# A nanobody against a diatom stress responsive A/B barrel domain

The surface covered by this nanobody was a helical patch, with leucines and alanines set among polar and charged side chains. It belonged to a stress responsive A/B barrel domain containing protein from *Nitzschia inconspicua*. Every structure and binding effect described here was inferred by computation, and none was observed in an experiment.

Target sequence: MHVKHIVMFTIQDDAPEEKVEAMKQGLLSLPKLVDGFIGFELGVDLKLAAGQDHPAGKNRSIVWTAWFASVPDYERYNESKEHIALVNDLIKPIIVPGSRAAIQYECH

Starting nanobody: QVQLVESGGGLVQAGGSLRLSCAASGSISSAIAMGWYRQAPGKQRELVAAIVGGILTFYADSVKGRFTLSRDNAKNTVYLQMNSLKPEDTAVYYCNVLSGGDYWGQGTQVTVSS

Predicted structure:
């Protein structure tokens, strides 16, 4: 049994390309910096014509998925200084405020 | 494929300084992460310092304020400046670059005598 964390957010239209790349590289580095990862995936929205407009807004730009062996392992990741610094210094400055959507669930 | 060669290790008295260098066979300007790990006898390898996304730097709590990680993209080299060395810093230091693959150097011994 694993705990999976999925988070999506929207990158600001005017975000500098180098900062977007640094943010992606930061997320991809977390499995080396923080113990407990079973797996991870970073995805970028394909911007397909269908399904882009919803009553709750547009599709998000990017998805980060990470899974752990247990809730305590996810919580350790979530509270780690590396994750907090990445969120504050690489993610928050370039995302649309309020665009973050996340879920944690048990999977097999 | 990236090859990494560390240099700069050695024996130093407590309070002293060393500068480790890690030369890469390919460009490191777009690496996901790069830095240094260390392993003391009987202990697990631990992160010492890493540059992430080219701009965000992390240090282990035990070395923060004493060690400085830097890079020279033109020379494809990563540096670790180690100041105020303590006997507890004695370990084999490994250069690490994550760039399409997870690459490690062979390690360089750092020994800090009291």
């Amino acid at each position: 049994m694993h705990v999976k964390h999925i988070v999506m957010f929207t990158i600001q239209d005017d975000a500098p390309e180098e900062k977007v790349e640094a943010m992606k590289q930061g997320l991809l580095s977390l499995p080396k910096l923080v113990d407990g990862f079973i797996g991870f995936e970073l995805g970028v929205d394909l911007k397909l014509a269908a399904g882009q407009d919803h009553p709750a807004g547009k599709n998000r730009s990017i998805v980060w998925t990470a899974w752990f062996a247990s809730v305590p392992d996810y919580e350790r990741y979530n509270e780690s200084k590396e994750h907090i610094a990445l969120v504050n210094d690489l993610i928050k400055p370039i995302i649309v405020p309020g665009s973050r959507a996340a879920i944690q669930y048990e999977c097999h | 494929q990236v090859q990494l060669v560390e240099s700069g290790g050695g024996l130093v008295q407590a309070g002293g300084s060393l500068r480790l260098s890690c030369a890469a066979s390919g460009s490191i300007s777009s690496a996901i992460a790069m830095g240094w790990y260390r392993q003391a006898p009987g202990k697990q390898r631990e992160l010492v310092a890493a540059i992430v996304g080219g701009i965000l730097t992390f240090y282990a709590d035990s070395v923060k304020g004493r060690f400085t990680l830097s890079r020279d993209n033109a020379k494809n080299t990563v540096y670790l400046q180690m100041n105020s060395l303590k006997p507890e810093d004695t370990a084999v230091y490994y250069c690490n670059v994550l760039s399409g693959g997870d690459y490690w150097g062979q390690g360089t011994q750092v020994t800090v005598s009291s």

Numbering runs sequentially along each chain and follows no antibody scheme. In the starting model, the binder's CDR1 lay against target Gln25, Leu28 and Ser29, its CDR2 reached across to Ala85 and Leu90, and its CDR3 met Lys32. Each mutant was made from the best design so far, the baseline, and compared with it.

## Phenylalanine 58 to lysine

Mutating binder phenylalanine 58 to lysine reduced predicted binding. The CDR2 ring had rested against target Leu33, Glu82 and Ala85. Lysine might have paired with Glu82, but it offered no broad nonpolar face, and the mutant could not be placed reliably.

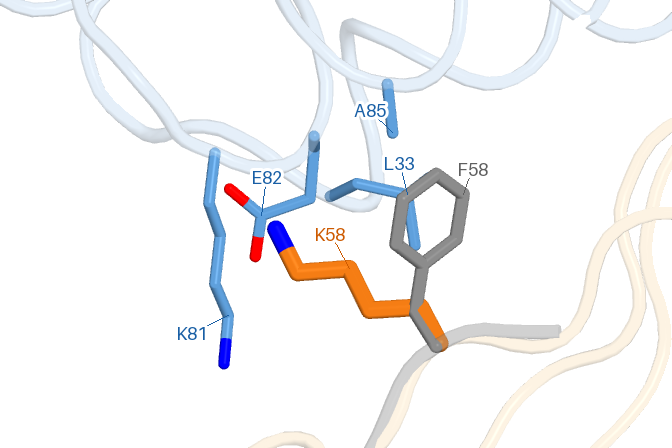
Phenylalanine 58 (old side chain, gray) to lysine (new, orange), overlaid on the baseline pose, with target Leu33, Lys81, Glu82 and Ala85 in blue. Only one of the repeated predictions is pictured each time, with dashes for its possible hydrogen bonds; a bond that most other predictions lack is treated as absent in the text.

## Valine 52 to tyrosine

Changing valine 52 to tyrosine gave a poorer predicted binder. This CDR2 valine had sat against target Gly26 and Ser29. The mutant's pose was uncertain, so contacts could not show why the larger ring fared badly in this setting.

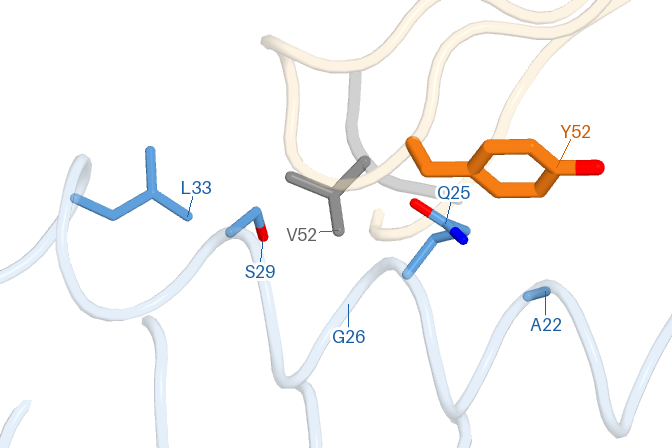
Valine 52 to tyrosine, near target Gly26, Ser29 and Leu33.

## Phenylalanine 58 to arginine

Phenylalanine 58 to arginine was computed to be unfavorable, and no dependable complex emerged. Arginine has a flat end group, but a charged one, probably ill suited to covering target Leu33 and Ala85 even with Glu82 nearby.

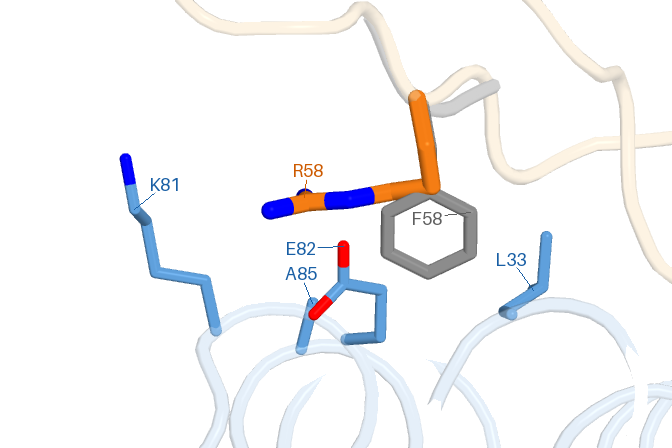
Phenylalanine 58 to arginine, beside target Leu33, Glu82 and Ala85.

## Aspartate 102 to tryptophan

With aspartate 102 changed to tryptophan, predicted affinity was lower. This CDR3 aspartate had formed a salt bridge with target Lys32. Tryptophan could not supply the negative charge, which may be why the binding mode became uncertain.

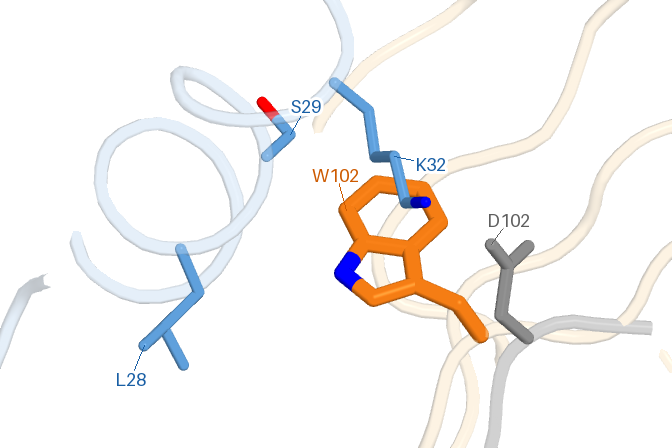
Aspartate 102 to tryptophan, near target Leu28, Ser29 and Lys32.

## Phenylalanine 58 to alanine

The phenylalanine 58 to alanine mutant was expected to be a weaker binder, and it found no trustworthy placement. Alanine removed the ring without adding charge, suggesting that the cover over target Leu33, Glu82 and Ala85 mattered in itself.

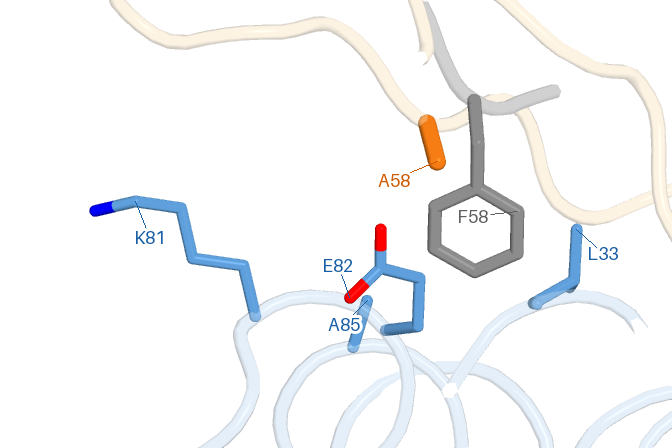
Phenylalanine 58 to alanine, facing target Leu33, Glu82 and Ala85.

## Leucine 56 to histidine

Replacing leucine 56 with histidine lowered predicted affinity. The CDR2 leucine had nestled among target Ala85, Leu86, Asp89 and Leu90. A polar ring was probably a poor match for that mostly nonpolar patch, though the mutant's position was too uncertain to inspect.

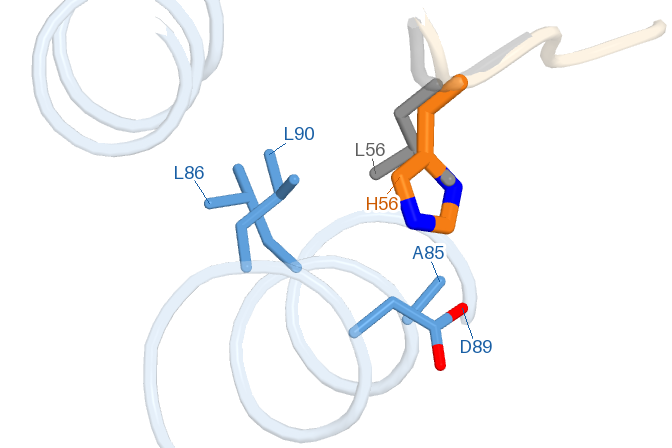
Leucine 56 to histidine, among target Ala85, Leu86, Asp89 and Leu90.

## Glycine 53 to histidine

Glycine 53 to histidine made a poorer predicted binder, with no settled pose. In CDR2, the glycine had only grazed target Ala22 and Gln25. A side chain may have crowded the helix or disturbed a loop shape that relied on glycine's flexibility.

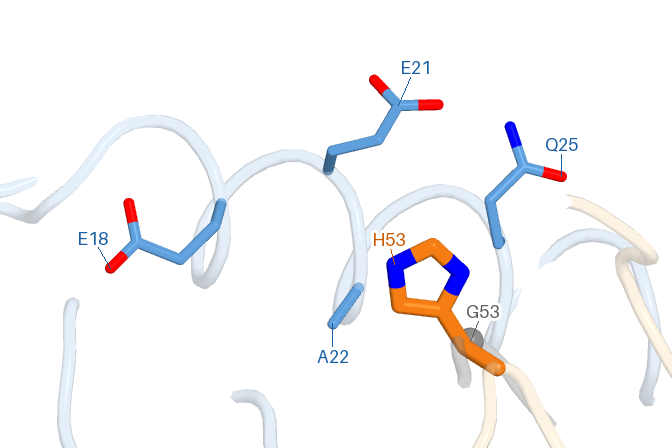
Glycine 53 to histidine, near target Glu21, Ala22 and Gln25.

## Isoleucine 32 to leucine

Isoleucine 32 to leucine greatly improved predicted binding and became the baseline. In CDR1, the isoleucine had contacted target Gln25, Leu28 and Ser29, whereas leucine lay further along the helix, against Glu21, Ala22 and Gln25.

Binder Leu98 now reached target Leu28, while binder Asn96 and Trp104 leaned on target Lys32. Binder Tyr37 lost its hydrogen bond to the Lys32 backbone, and binder Ile55 and Leu56 left target Ala22 and Leu86, respectively. Leucine is the same size as isoleucine but branches further from the backbone, so the gain plausibly came from a shape that let the interface resettle.

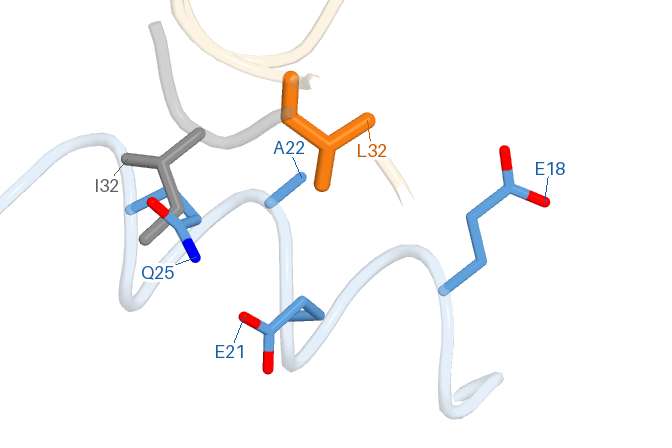
Isoleucine 32 to leucine, with the old binder overlaid on the new pose beside target Glu21, Ala22 and Gln25.

## Phenylalanine 58 to glutamine

Phenylalanine 58 to glutamine was computed to be strongly unfavorable. The ring had still covered target Leu33, Glu82 and Ala85, and without it the complex could not be modelled with confidence. A neutral amide seemed no substitute for its nonpolar surface.

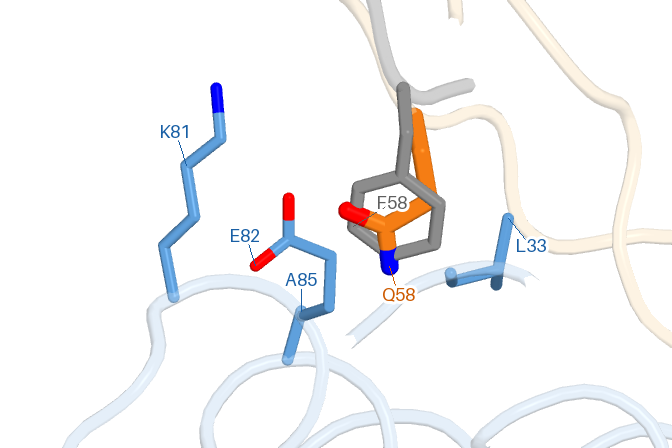
Phenylalanine 58 to glutamine, beside target Leu33, Glu82 and Ala85.

## Serine 99 to threonine

For serine 99 to threonine, predicted affinity was much lower. The CDR3 serine had brushed target Gln25, while threonine made no lasting contact. Binder Leu98 left target Leu28 and binder Asn96 left Lys32, although binder Leu56 regained target Leu86 and the backbone of binder Tyr59 bonded to target Lys81. The added methyl group may have acted indirectly, by shifting CDR3.

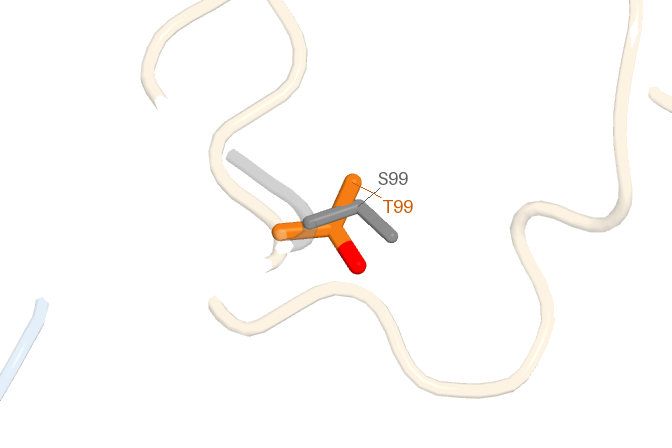
Serine 99 to threonine, with the old binder overlaid on the new pose and no target residue close enough to draw.

## Alanine 33 to threonine

Alanine 33 to threonine produced a better predicted binder and was carried forward. The CDR1 alanine had scarcely reached target Ser29. Threonine lay against target Gln25 and hydrogen-bonded to it through both backbone and side chain, while binder Ile55 gained contact with target Asp89. A compact side chain with a hydroxyl appeared to suit this polar stretch of helix.

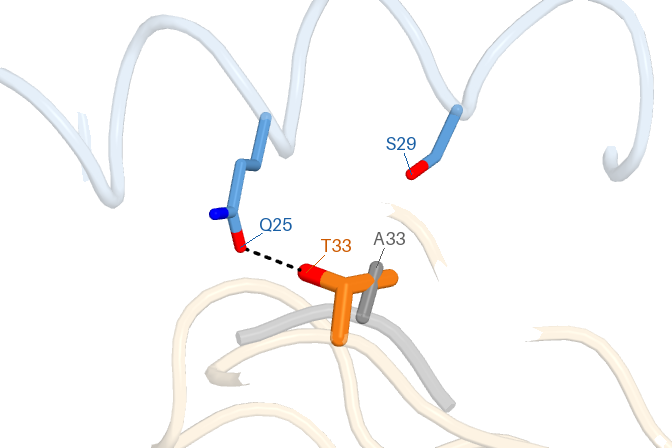
Alanine 33 to threonine, beside target Gln25 and Ser29.

## Leucine 56 to threonine

Predicted binding was reduced when leucine 56 was changed to threonine. Leucine had contacted target Ala85, Asp89 and Leu90, whereas threonine touched Leu86 and hydrogen-bonded to Asp89. Binder Val52 and Phe58 also reached Leu86, but the backbone of binder Ser30 lost its bond to target Gln25. The new hydrogen bond apparently did not repay the lost nonpolar coverage.

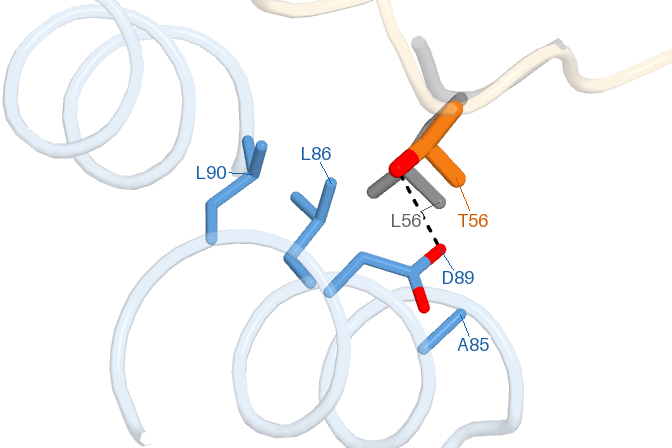
Leucine 56 to threonine, among target Ala85, Leu86, Asp89 and Leu90.

## Leucine 56 to isoleucine

Leucine 56 to isoleucine left predicted binding essentially unchanged, so leucine stayed. Isoleucine kept the contacts with target Ala85, Asp89 and Leu90 and added Leu86, while the bond from binder Ser30 to target Gln25 was lost. Nonpolar bulk seemed to matter more here than the exact branching.

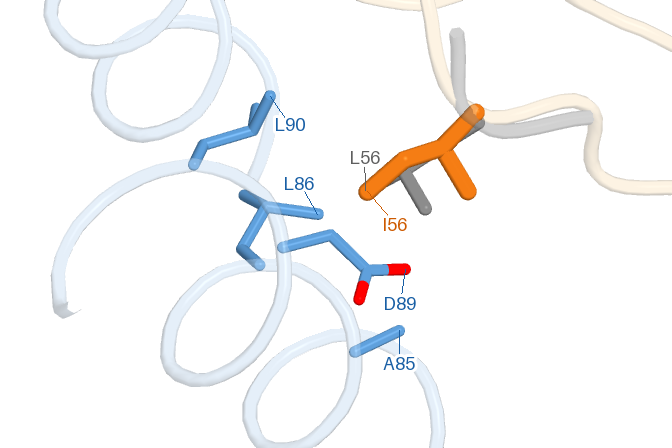
Leucine 56 to isoleucine, among target Ala85, Leu86, Asp89 and Leu90.

## Threonine 33 to asparagine

The threonine 33 to asparagine mutant was expected to be a much weaker binder. Asparagine still touched target Gln25, but a bond to that residue's backbone replaced threonine's hydrogen bonds. Binder Ser99 gained a bond to Gln25, while binder Ser30 lost its own and binder Tyr37 left target Lys32. Polarity alone appeared insufficient without threonine's shape.

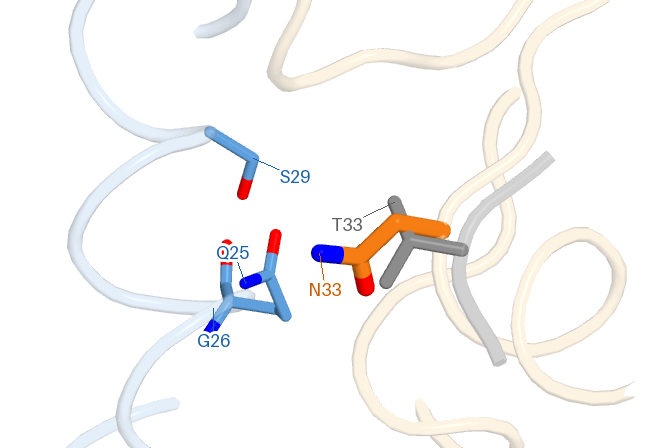
Threonine 33 to asparagine, beside target Gln25, Gly26 and Ser29.

## Valine 52 to tyrosine, with Leu32 and Thr33

On this baseline, valine 52 to tyrosine was computed to be favorable, and it was kept. Valine had only skimmed target Gly26, Ser29, Leu33 and Leu90. Tyrosine reached across to lie against Leu33 and Glu82, hydrogen-bonding to the Glu82 backbone.

CDR1 adjusted too: binder Ala31 met target Glu21, Ala22 and Gln25, while binder Ser30 and Thr33 lost their backbone bonds to Gln25, and Thr33 turned to Ser29. The same mutation had reduced predicted binding in the starting design. The intervening mutations may have made room for the ring, though neither was tested alone with it.

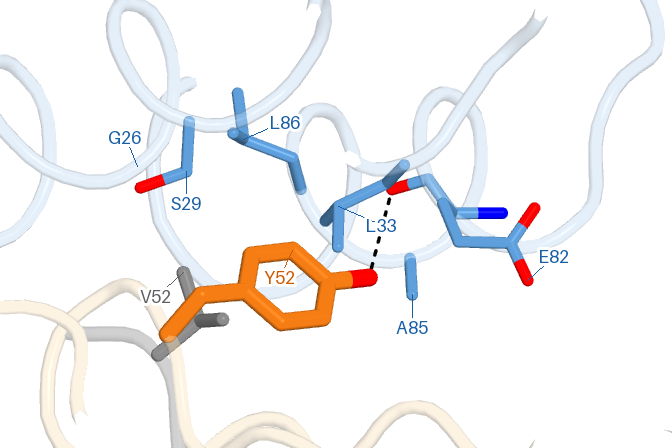
Valine 52 to tyrosine, near target Ser29, Leu33, Glu82 and Leu86.

## Threonine 33 to methionine

Threonine 33 to methionine sharply reduced predicted binding and left the pose unresolved. Threonine had been touching target Ser29 and hydrogen-bonding to it. Methionine lacked the hydroxyl and was probably too long for the space.

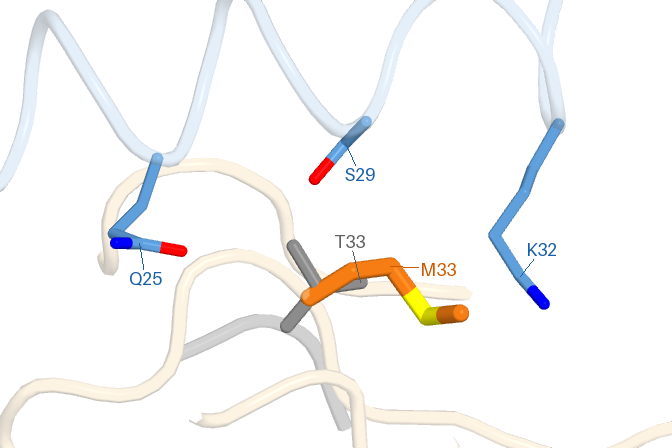
Threonine 33 to methionine, overlaid on the baseline pose near target Gln25, Ser29 and Lys32.

## Phenylalanine 58 to asparagine

Phenylalanine 58 to asparagine gave a far poorer predicted binder that could not be positioned reliably. The ring had shared target Leu33 and Glu82 with binder Tyr52. Even with that neighbor present, a small polar side chain seemed unable to replace it.

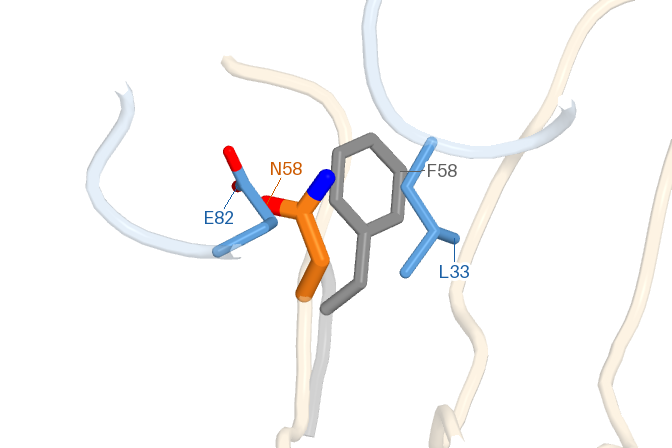
Phenylalanine 58 to asparagine, overlaid on the baseline pose beside target Leu33 and Glu82.

## Glycine 53 to glutamine

With glycine 53 changed to glutamine, predicted affinity was far lower and no credible pose emerged. Glycine had made only glancing contact with target Ala22, Gly26 and Leu90. As with histidine, crowding or a strained loop was a plausible cause.

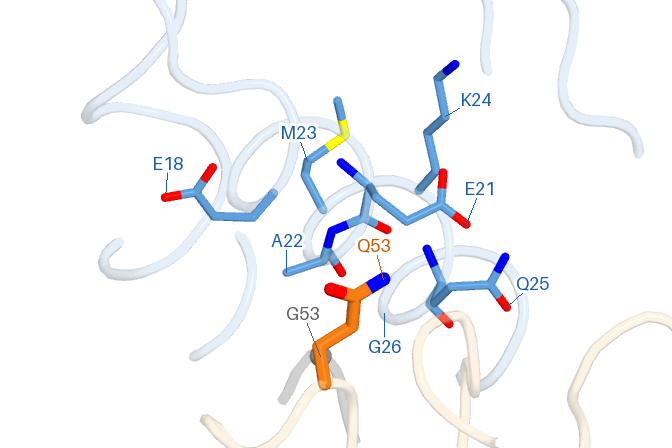
Glycine 53 to glutamine, overlaid on the baseline pose near target Ala22, Gln25 and Gly26.

## What the predictions favored on this surface

The best design combined isoleucine 32 to leucine, alanine 33 to threonine and valine 52 to tyrosine. Its interface was modelled with confidence, and it was expected to be a much stronger binder than the starting nanobody.

Final nanobody: QVQLVESGGGLVQAGGSLRLSCAASGSISSALTMGWYRQAPGKQRELVAAIYGGILTFYADSVKGRFTLSRDNAKNTVYLQMNSLKPEDTAVYYCNVLSGGDYWGQGTQVTVSS

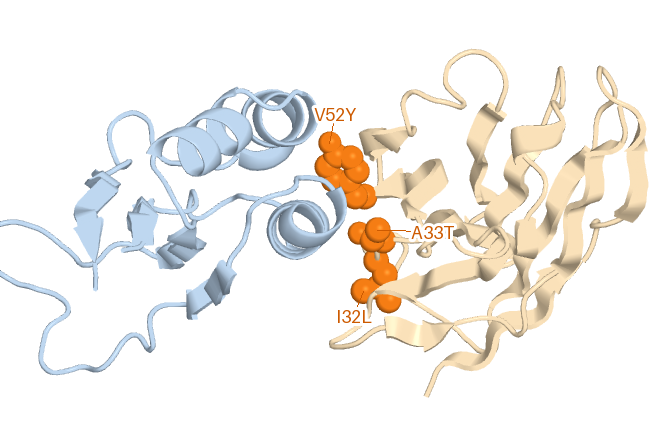
The final complex, with the target pale blue, the binder pale orange and the mutated side chains as orange spheres.

The predictions favored aromatic cover over target Leu33 and Glu82, supplied by binder Phe58 and, once CDR1 had changed, Tyr52. The patch around target Ala85, Leu86 and Leu90 preferred a branched nonpolar side chain at binder position 56, either leucine or isoleucine. Along the helix carrying target Gln25 and Ser29, they favored binder Leu32 and the compact hydrogen-bonding Thr33. Target Lys32 was held by a salt bridge from binder Asp102, supported by binder Tyr37 and Leu98.

The binder changes to avoid, by these predictions, were small, polar or positively charged replacements at 58, polar ones at 56, longer side chains than threonine at 33, and trading the charge at 102 for bulk. Gly53 and Ser99 were also best left small, despite how little of the target they touched.